The target is a cupin type-2 domain-containing protein from Streptosporangiaceae.

Target sequence: MTVSKGVDAPAIEFDGVTFRPLAVPSRGTKELAVWRAELPPGRTGAEHTVTREEVLLVVKGTVSGVIDGEPCVAGPGDVIIFPADTVGQFGNASHTEPVEFVCCTSAGVQGLVGDEKITPPWSV

Starting minibinder: GLEEMEEFIEELEEYIEEEEKEGSLTPLRKLFFKLYLQAVKQLVPQPKKAKNSKNSEESKQKMLNRAQATFEVIVEQVERLKEKHEKAKKQ

Modelled complex:
């Protein structure tokens, strides 16, 4: 597969966030995992740690977040850099507009939420 | 393959139901078990009305082959979660 069609990507719902795998091992990559995430108005995602560096390219709306206690804000075209082994939480403070971003990271990434380490199904 | 995925779905649904009935699942573990259940269900192809079945059959086989690797990762994650959950119940 040389082109992953976004319209064919399954939607995986987790904690009010919609994840769509785009370029992940099940869709033809070997080293990278790329997915789209959508946060409806007012949604804040789960606080978590990642085992591999992630970047979040904002496509629509404004992401508000915190990484290891440092606040960050990113709009369309901006990239948030989320280092491995840091604690992050990203949300959408708008009451009217959804947020969309594309996450890029290494295949094999795992997330830590509370005591649970998981492999996100949208990353495989 | 496909039969293996469907059996896993049924077994996981039964496991979640039994553990919920016992009241032993934490909210976070229940959330992750249900997340992986959703993910496996999405790997199982749902036939559409395909008029050109020859191309559809080849495309379907390629999708199933790619889904097998994802399925194996999900099975590993679910087994790890079950193991952790069962250990916590014994304490």

Every structure and outcome here is a computed prediction, and none has been tested in the laboratory.

Q: What does L28V, in the binder's second helix, do to the starting design?

A: It comes out far behind in the prediction. Binder Leu28 rests against target Val113, and with valine there the complex cannot be placed with confidence. Valine is shorter and less comfortable in a helix, so it may fail to maintain this hydrophobic contact. The starting design remains the template, the best design so far.

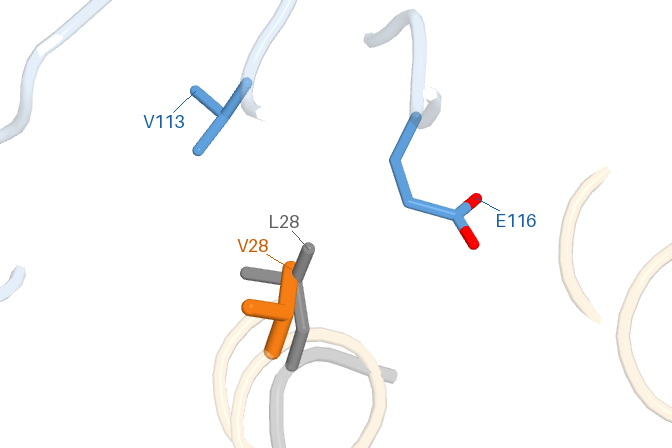
L28V near target Val113 and Glu116, with the old side chain gray, the new one orange and target residues blue. Dashes in these pictures mark polar contacts in a single prediction; some don't hold up in repeat predictions, and the text doesn't count them.

Q: How does R66N+A67K+T70V, in the fourth helix, fare?

A: The prediction puts it ahead, and it becomes the template. Binder Arg66 lies against target Ser26, while Asn66 also hydrogen-bonds to that loop residue's backbone. Val70 keeps threonine's contact with target Val124, now as a fully nonpolar partner. Position 67 has no lasting target contact either way. The new bond or the better hydrophobic match could be helping, but this round cannot separate the substitutions.

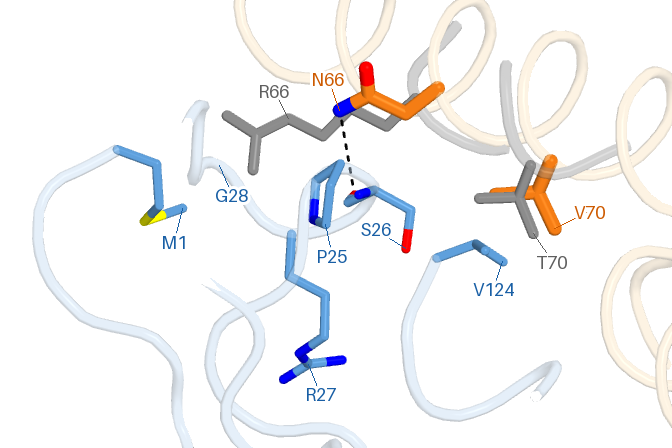
R66N and T70V with target residues including Ser26 and Val124.

Q: What happens with L81Y, further along that helix?

A: This variant lands far behind and is dropped. Binder Leu81 only grazes target Glu116, yet tyrosine leaves no reliable binding mode. So slight a contact explains little, though the large ring may disturb the binder's own packing.

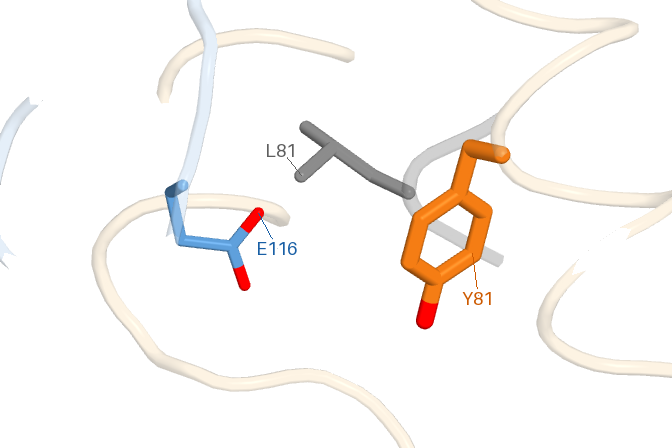
L81Y near target Glu116.

Q: And L81T at the same position?

A: It comes out behind, so Leu81 stays. Threonine makes no consistent contact with the target, although binder Gln77 gains one with target Ile118. With both a larger and a smaller replacement losing, leucine may be the right size and shape to support the helices behind the interface.

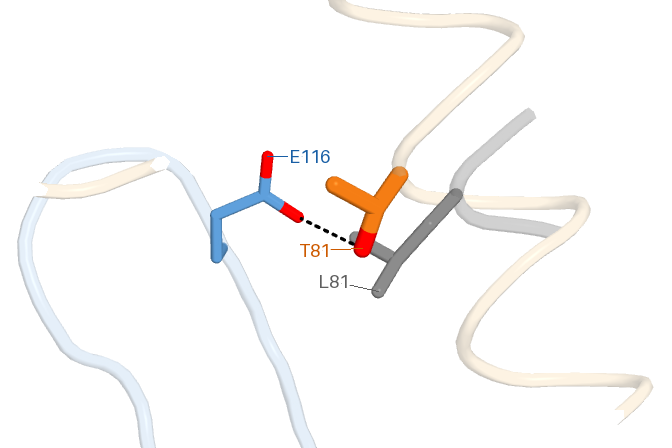
L81T near target Glu116.

Q: Back in the second helix, what is the effect of Q38R?

A: The template stays ahead in the prediction. Binder Gln38 hydrogen-bonds to the backbone of target Glu13 and lies against Ile12 in the same strand. Arginine keeps the bond but gives up the Ile12 contact, and forms no salt bridge with Glu13. Glutamine seems to fit this strand more closely.

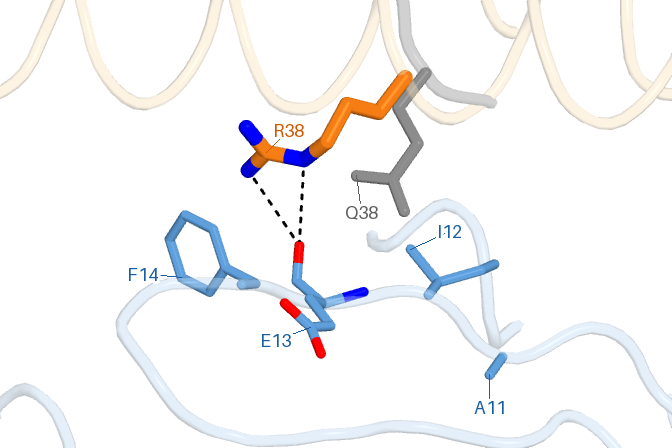
Q38R beside target Ala11, Ile12, Glu13 and Phe14.

Q: Where does L31F, in the same helix, leave the design?

A: Far behind in the prediction, and the substitution is discarded. Binder Leu31 sits against target Phe14 and Asp15, whereas the phenylalanine variant has no dependable placement. Aromatic rings can pair well, but this spot may lack room for a second one.

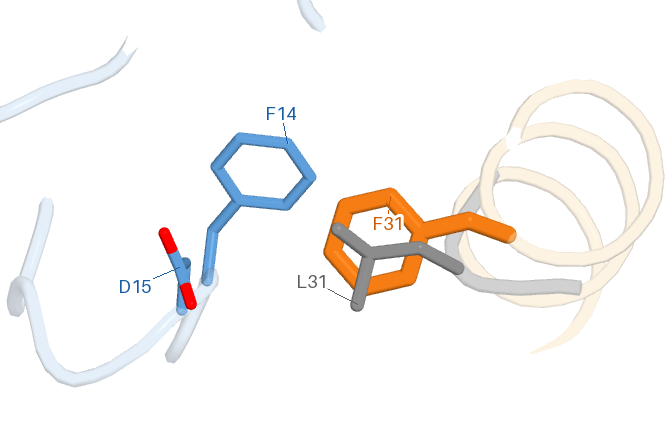
L31F beside target Phe14 and Asp15.

Q: What about Q42R, later in the second helix?

A: It falls far behind, and the template is unchanged. Binder Gln42 hydrogen-bonds to the backbone of target Ala11, while arginine instead leans on Pro10. That exchange alone hardly accounts for the drop. A long, charged side chain may sit poorly beside this nonpolar stretch of loop.

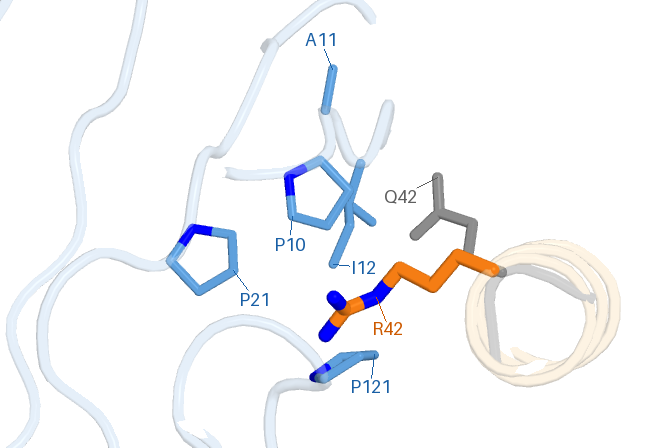
Q42R with target Pro10, Ala11, Ile12, Pro21 and Pro121.

Q: How does L35M+A39F+Q77I, spanning the second and fourth helices, compare?

A: The combination comes out far behind and is set aside. Binder Met35 keeps leucine's contacts with target Phe14, Pro121 and Trp122 and adds Ile118. Phe39 reaches target Ile12 as well as Pro121, which alanine already touches. Ile77 still meets target Thr119 but cannot make glutamine's hydrogen bond to its backbone.

Despite small gains nearby, binder Phe32, Gln38 and Gln42 lose their holds on target Phe14, Ile12 and Ala11, respectively. Added bulk may be prying the helix from that strand, though no single substitution can be blamed.

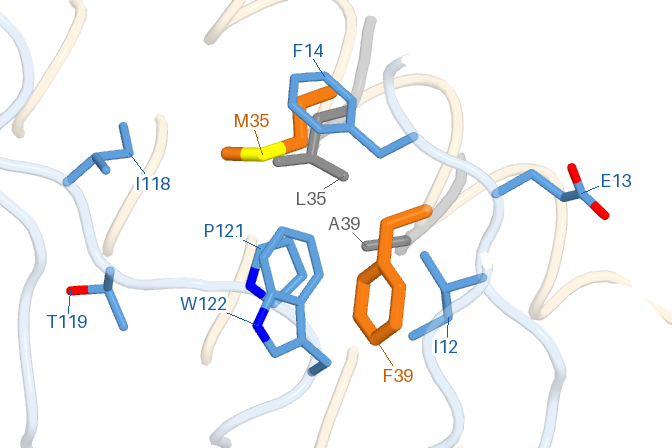
L35M and A39F among target residues including Ile12, Phe14, Ile118, Pro121 and Trp122.

Q: What does F32I, in the second helix, bring?

A: It comes out ahead in the prediction and is the new template. Binder Phe32 touches target Phe14, Val113, Glu116 and Ile118, while isoleucine keeps only Glu116 and Ile118. Binder Gln77 also loses its hydrogen bond to the backbone of target Thr119. The contacts do not explain the gain, but a smaller hydrophobic side chain may let the helix settle more comfortably.

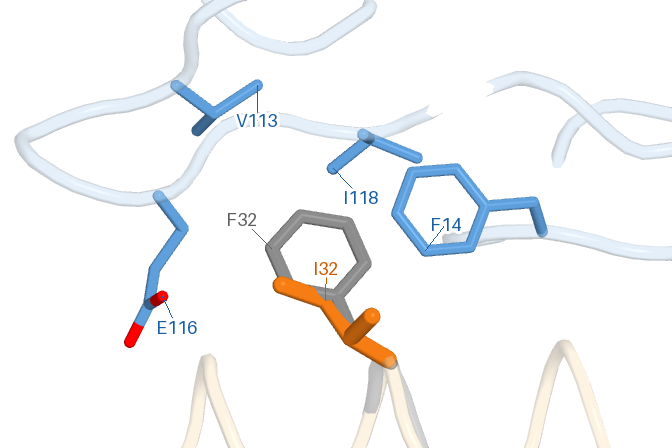
F32I with target Phe14, Val113, Glu116 and Ile118.

Q: How does R29K, one helical turn earlier, turn out?

A: The two designs come out about level, so Arg29 is retained. Binder Arg29 forms a salt bridge with target Glu116, which lysine only brushes. Either the bridge contributes little or a positive charge nearby is enough.

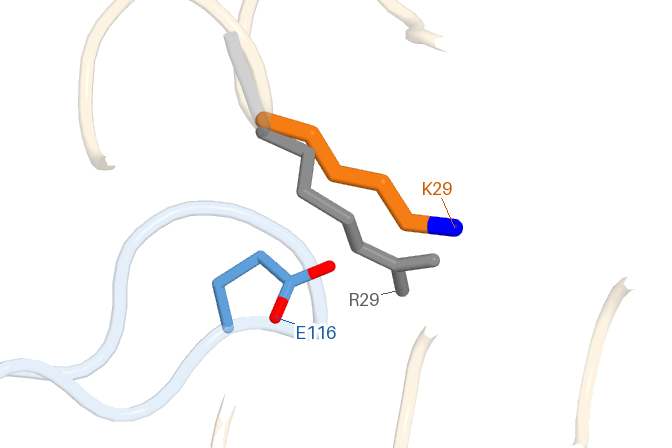
R29K near target Glu116.

Q: What follows from Y36E, in the middle of the second helix?

A: The prediction places it far behind, and it is not kept. Binder Tyr36 covers target Pro121 and hydrogen-bonds to the backbone of Thr119. Glutamate loses that bond and scarcely reaches Ile118 and Pro121, probably a poor setting for a charge. Binder Gln77 regains its bond to the Thr119 backbone, without making up the difference.

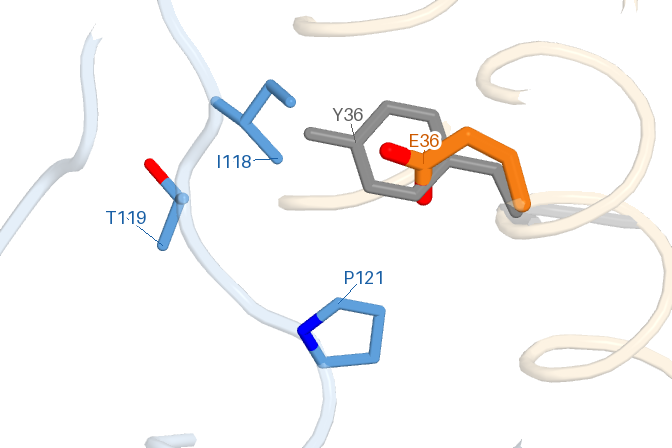
Y36E with target Ile118, Thr119 and Pro121.

Q: And Y36I?

A: Isoleucine also comes out far behind, so Tyr36 stays. No trustworthy binding mode emerges. Hydrophobicity alone appears insufficient, since isoleucine offers neither a flat ring for target Pro121 nor a hydroxyl for the Thr119 backbone.

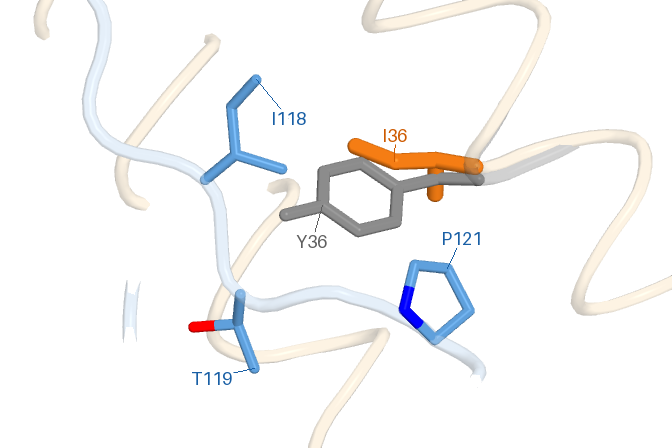
Y36I, with the variant laid onto the earlier design's pose, near target Ile118, Thr119 and Pro121.

Q: What does Q42V do in that same helix?

A: It moves ahead in the prediction and takes over as the template. Binder Val42 trades glutamine's hydrogen bond to the backbone of target Ala11 for contact with Pro10. Its neighbor Leu43 now nestles against target Pro10, Ile12 and Pro121. Arginine made the same trade without recruiting Leu43, which suggests that a compact nonpolar residue lets this hydrophobic patch close up.

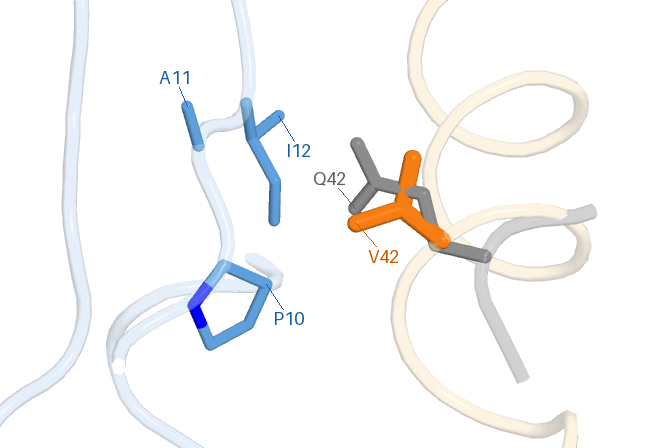
Q42V beside target Pro10, Ala11 and Ile12.

Q: How does I32L+K49H+K84S, with one substitution each in the second, third and fourth helices, fare?

A: It finishes roughly even, and the template stands. Binder Leu32 adds target Phe14 to isoleucine's contacts, while position 49 has no regular target partner before or after. Ser84 replaces lysine's salt bridge to target Glu116 and bond to the Asp115 backbone with a hydrogen bond to Glu116. Binder Leu81 now rests on Glu116, and Gln77 recovers its bond to the target's Thr119 backbone. Gains and losses may cancel, or each may be small.

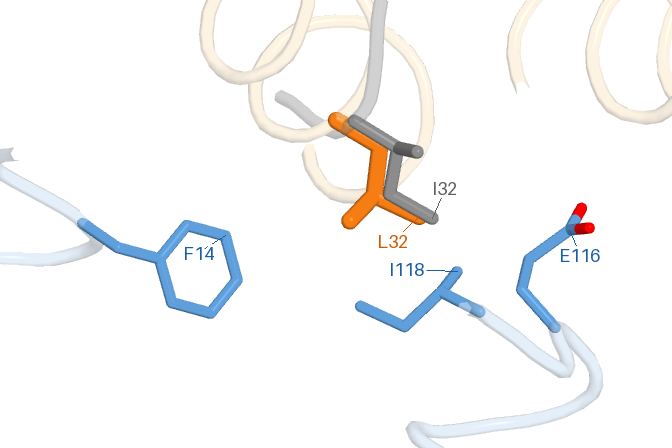
I32L with target Phe14, Glu116 and Ile118.

Q: What comes of L35F+Q38M+L43K, all in the second helix?

A: This set ends up far behind and is dropped. Binder Phe35 keeps target Phe14 but swaps Pro121 and Trp122 for Ile118. Met38 spreads onto target Phe14 and Pro121 while losing the hydrogen bond to Glu13. Lys43 abandons leucine's hydrophobic patch, leaving a backbone-to-backbone bond with target Ala11.

The whole binder shifts, separating its Leu28, Arg29 and Leu31 from target Val113, Glu116 and Phe14, respectively. New contacts from binder Leu31 and Lys34 apparently do not compensate, and the substitutions' individual roles are unknown.

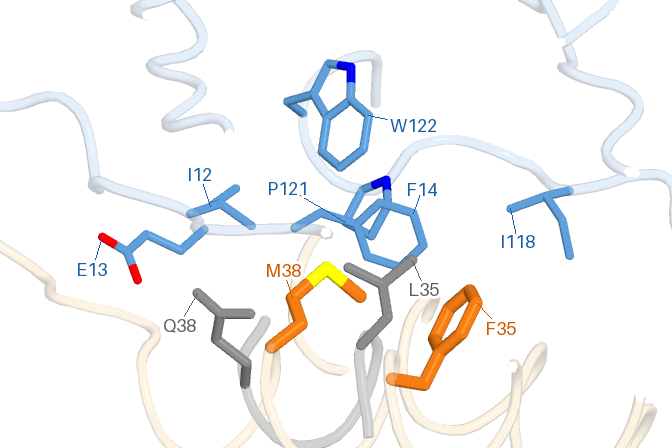
Q38M and L35F, with the old binder laid onto the new pose, among target residues including Glu13, Phe14, Pro121 and Trp122.

Q: What is the result of L31D+V73D+K84H, across the second and fourth helices?

A: The template remains far ahead in the prediction. Binder Asp31 only skims target Phe14, where leucine lay against Phe14 and Asp15. Asp73 is marginal near target Thr119 and Val124, much as valine was near Val124. His84 loses lysine's bonds to target Asp115 and Glu116, and binder Leu43 leaves its patch. A more negative binder plausibly suits this partly acidic surface poorly, though the causes are entangled.

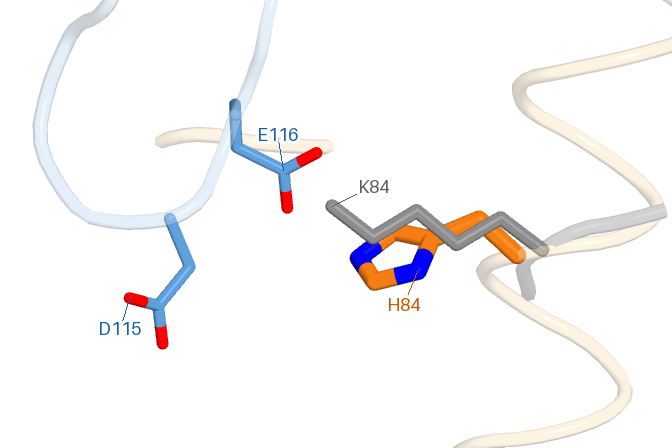
K84H near target Asp115 and Glu116.

Q: How does R29A+A39L+K49Q, in the second and third helices, compare?

A: It comes out far behind, with no credible placement, and is not adopted. Binder Ala29 cannot form arginine's salt bridge with target Glu116, Leu39 adds bulk where alanine meets target Pro121, and Gln49 replaces a lysine with no stable target contact. Crowding is a reasonable suspect, since the set containing A39F also lost, but neither round isolates position 39.

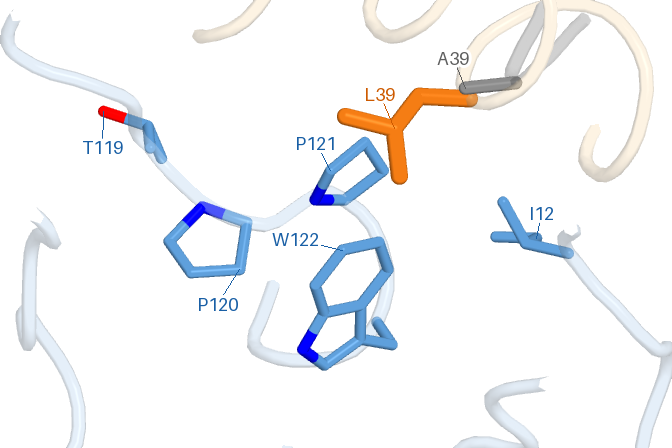
A39L, with the variant laid onto the earlier design's pose, near target Ile12, Thr119, Pro120, Pro121 and Trp122.

The best design overall carries F32I+Q42V+R66N+A67K+T70V. It comes out far ahead of the start in the prediction, with a confidently modelled interface.

Final sequence: GLEEMEEFIEELEEYIEEEEKEGSLTPLRKLIFKLYLQAVKVLVPQPKKAKNSKNSEESKQKMLNNKQAVFEVIVEQVERLKEKHEKAKKQ

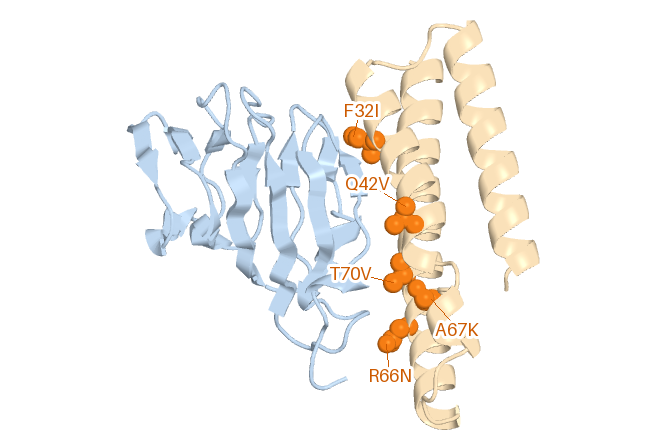
The final complex, with the target pale blue, the binder pale orange and side chains that differ from the start as orange spheres.

The predictions favor a second helix lined with moderately sized hydrophobic residues: binder Leu28 on target Val113, Leu31 and Leu35 on Phe14, Ile32 on Ile118, and Val42 and Leu43 around Pro10. Binder Tyr36 appears especially important, pairing a ring on target Pro121 with a hydrogen bond to the Thr119 backbone. Glutamine suits binder position 38, along the target's Ile12 and Glu13, and position 39 is probably best kept small.

In the fourth helix, the favored design sets Asn66 at the backbone of target Ser26, Val70 on Val124 and Gln77 on Thr119, and retains Leu81. Binder Arg29 and Lys84 complement target Glu116, although neither salt bridge appears essential. The predictions discourage shortening Leu28, replacing Tyr36 or Leu81, putting an aromatic ring at binder position 31 and placing charges against the hydrophobic patches. Extra contacts are no guarantee of a gain, and a comfortable fit seems to count for more.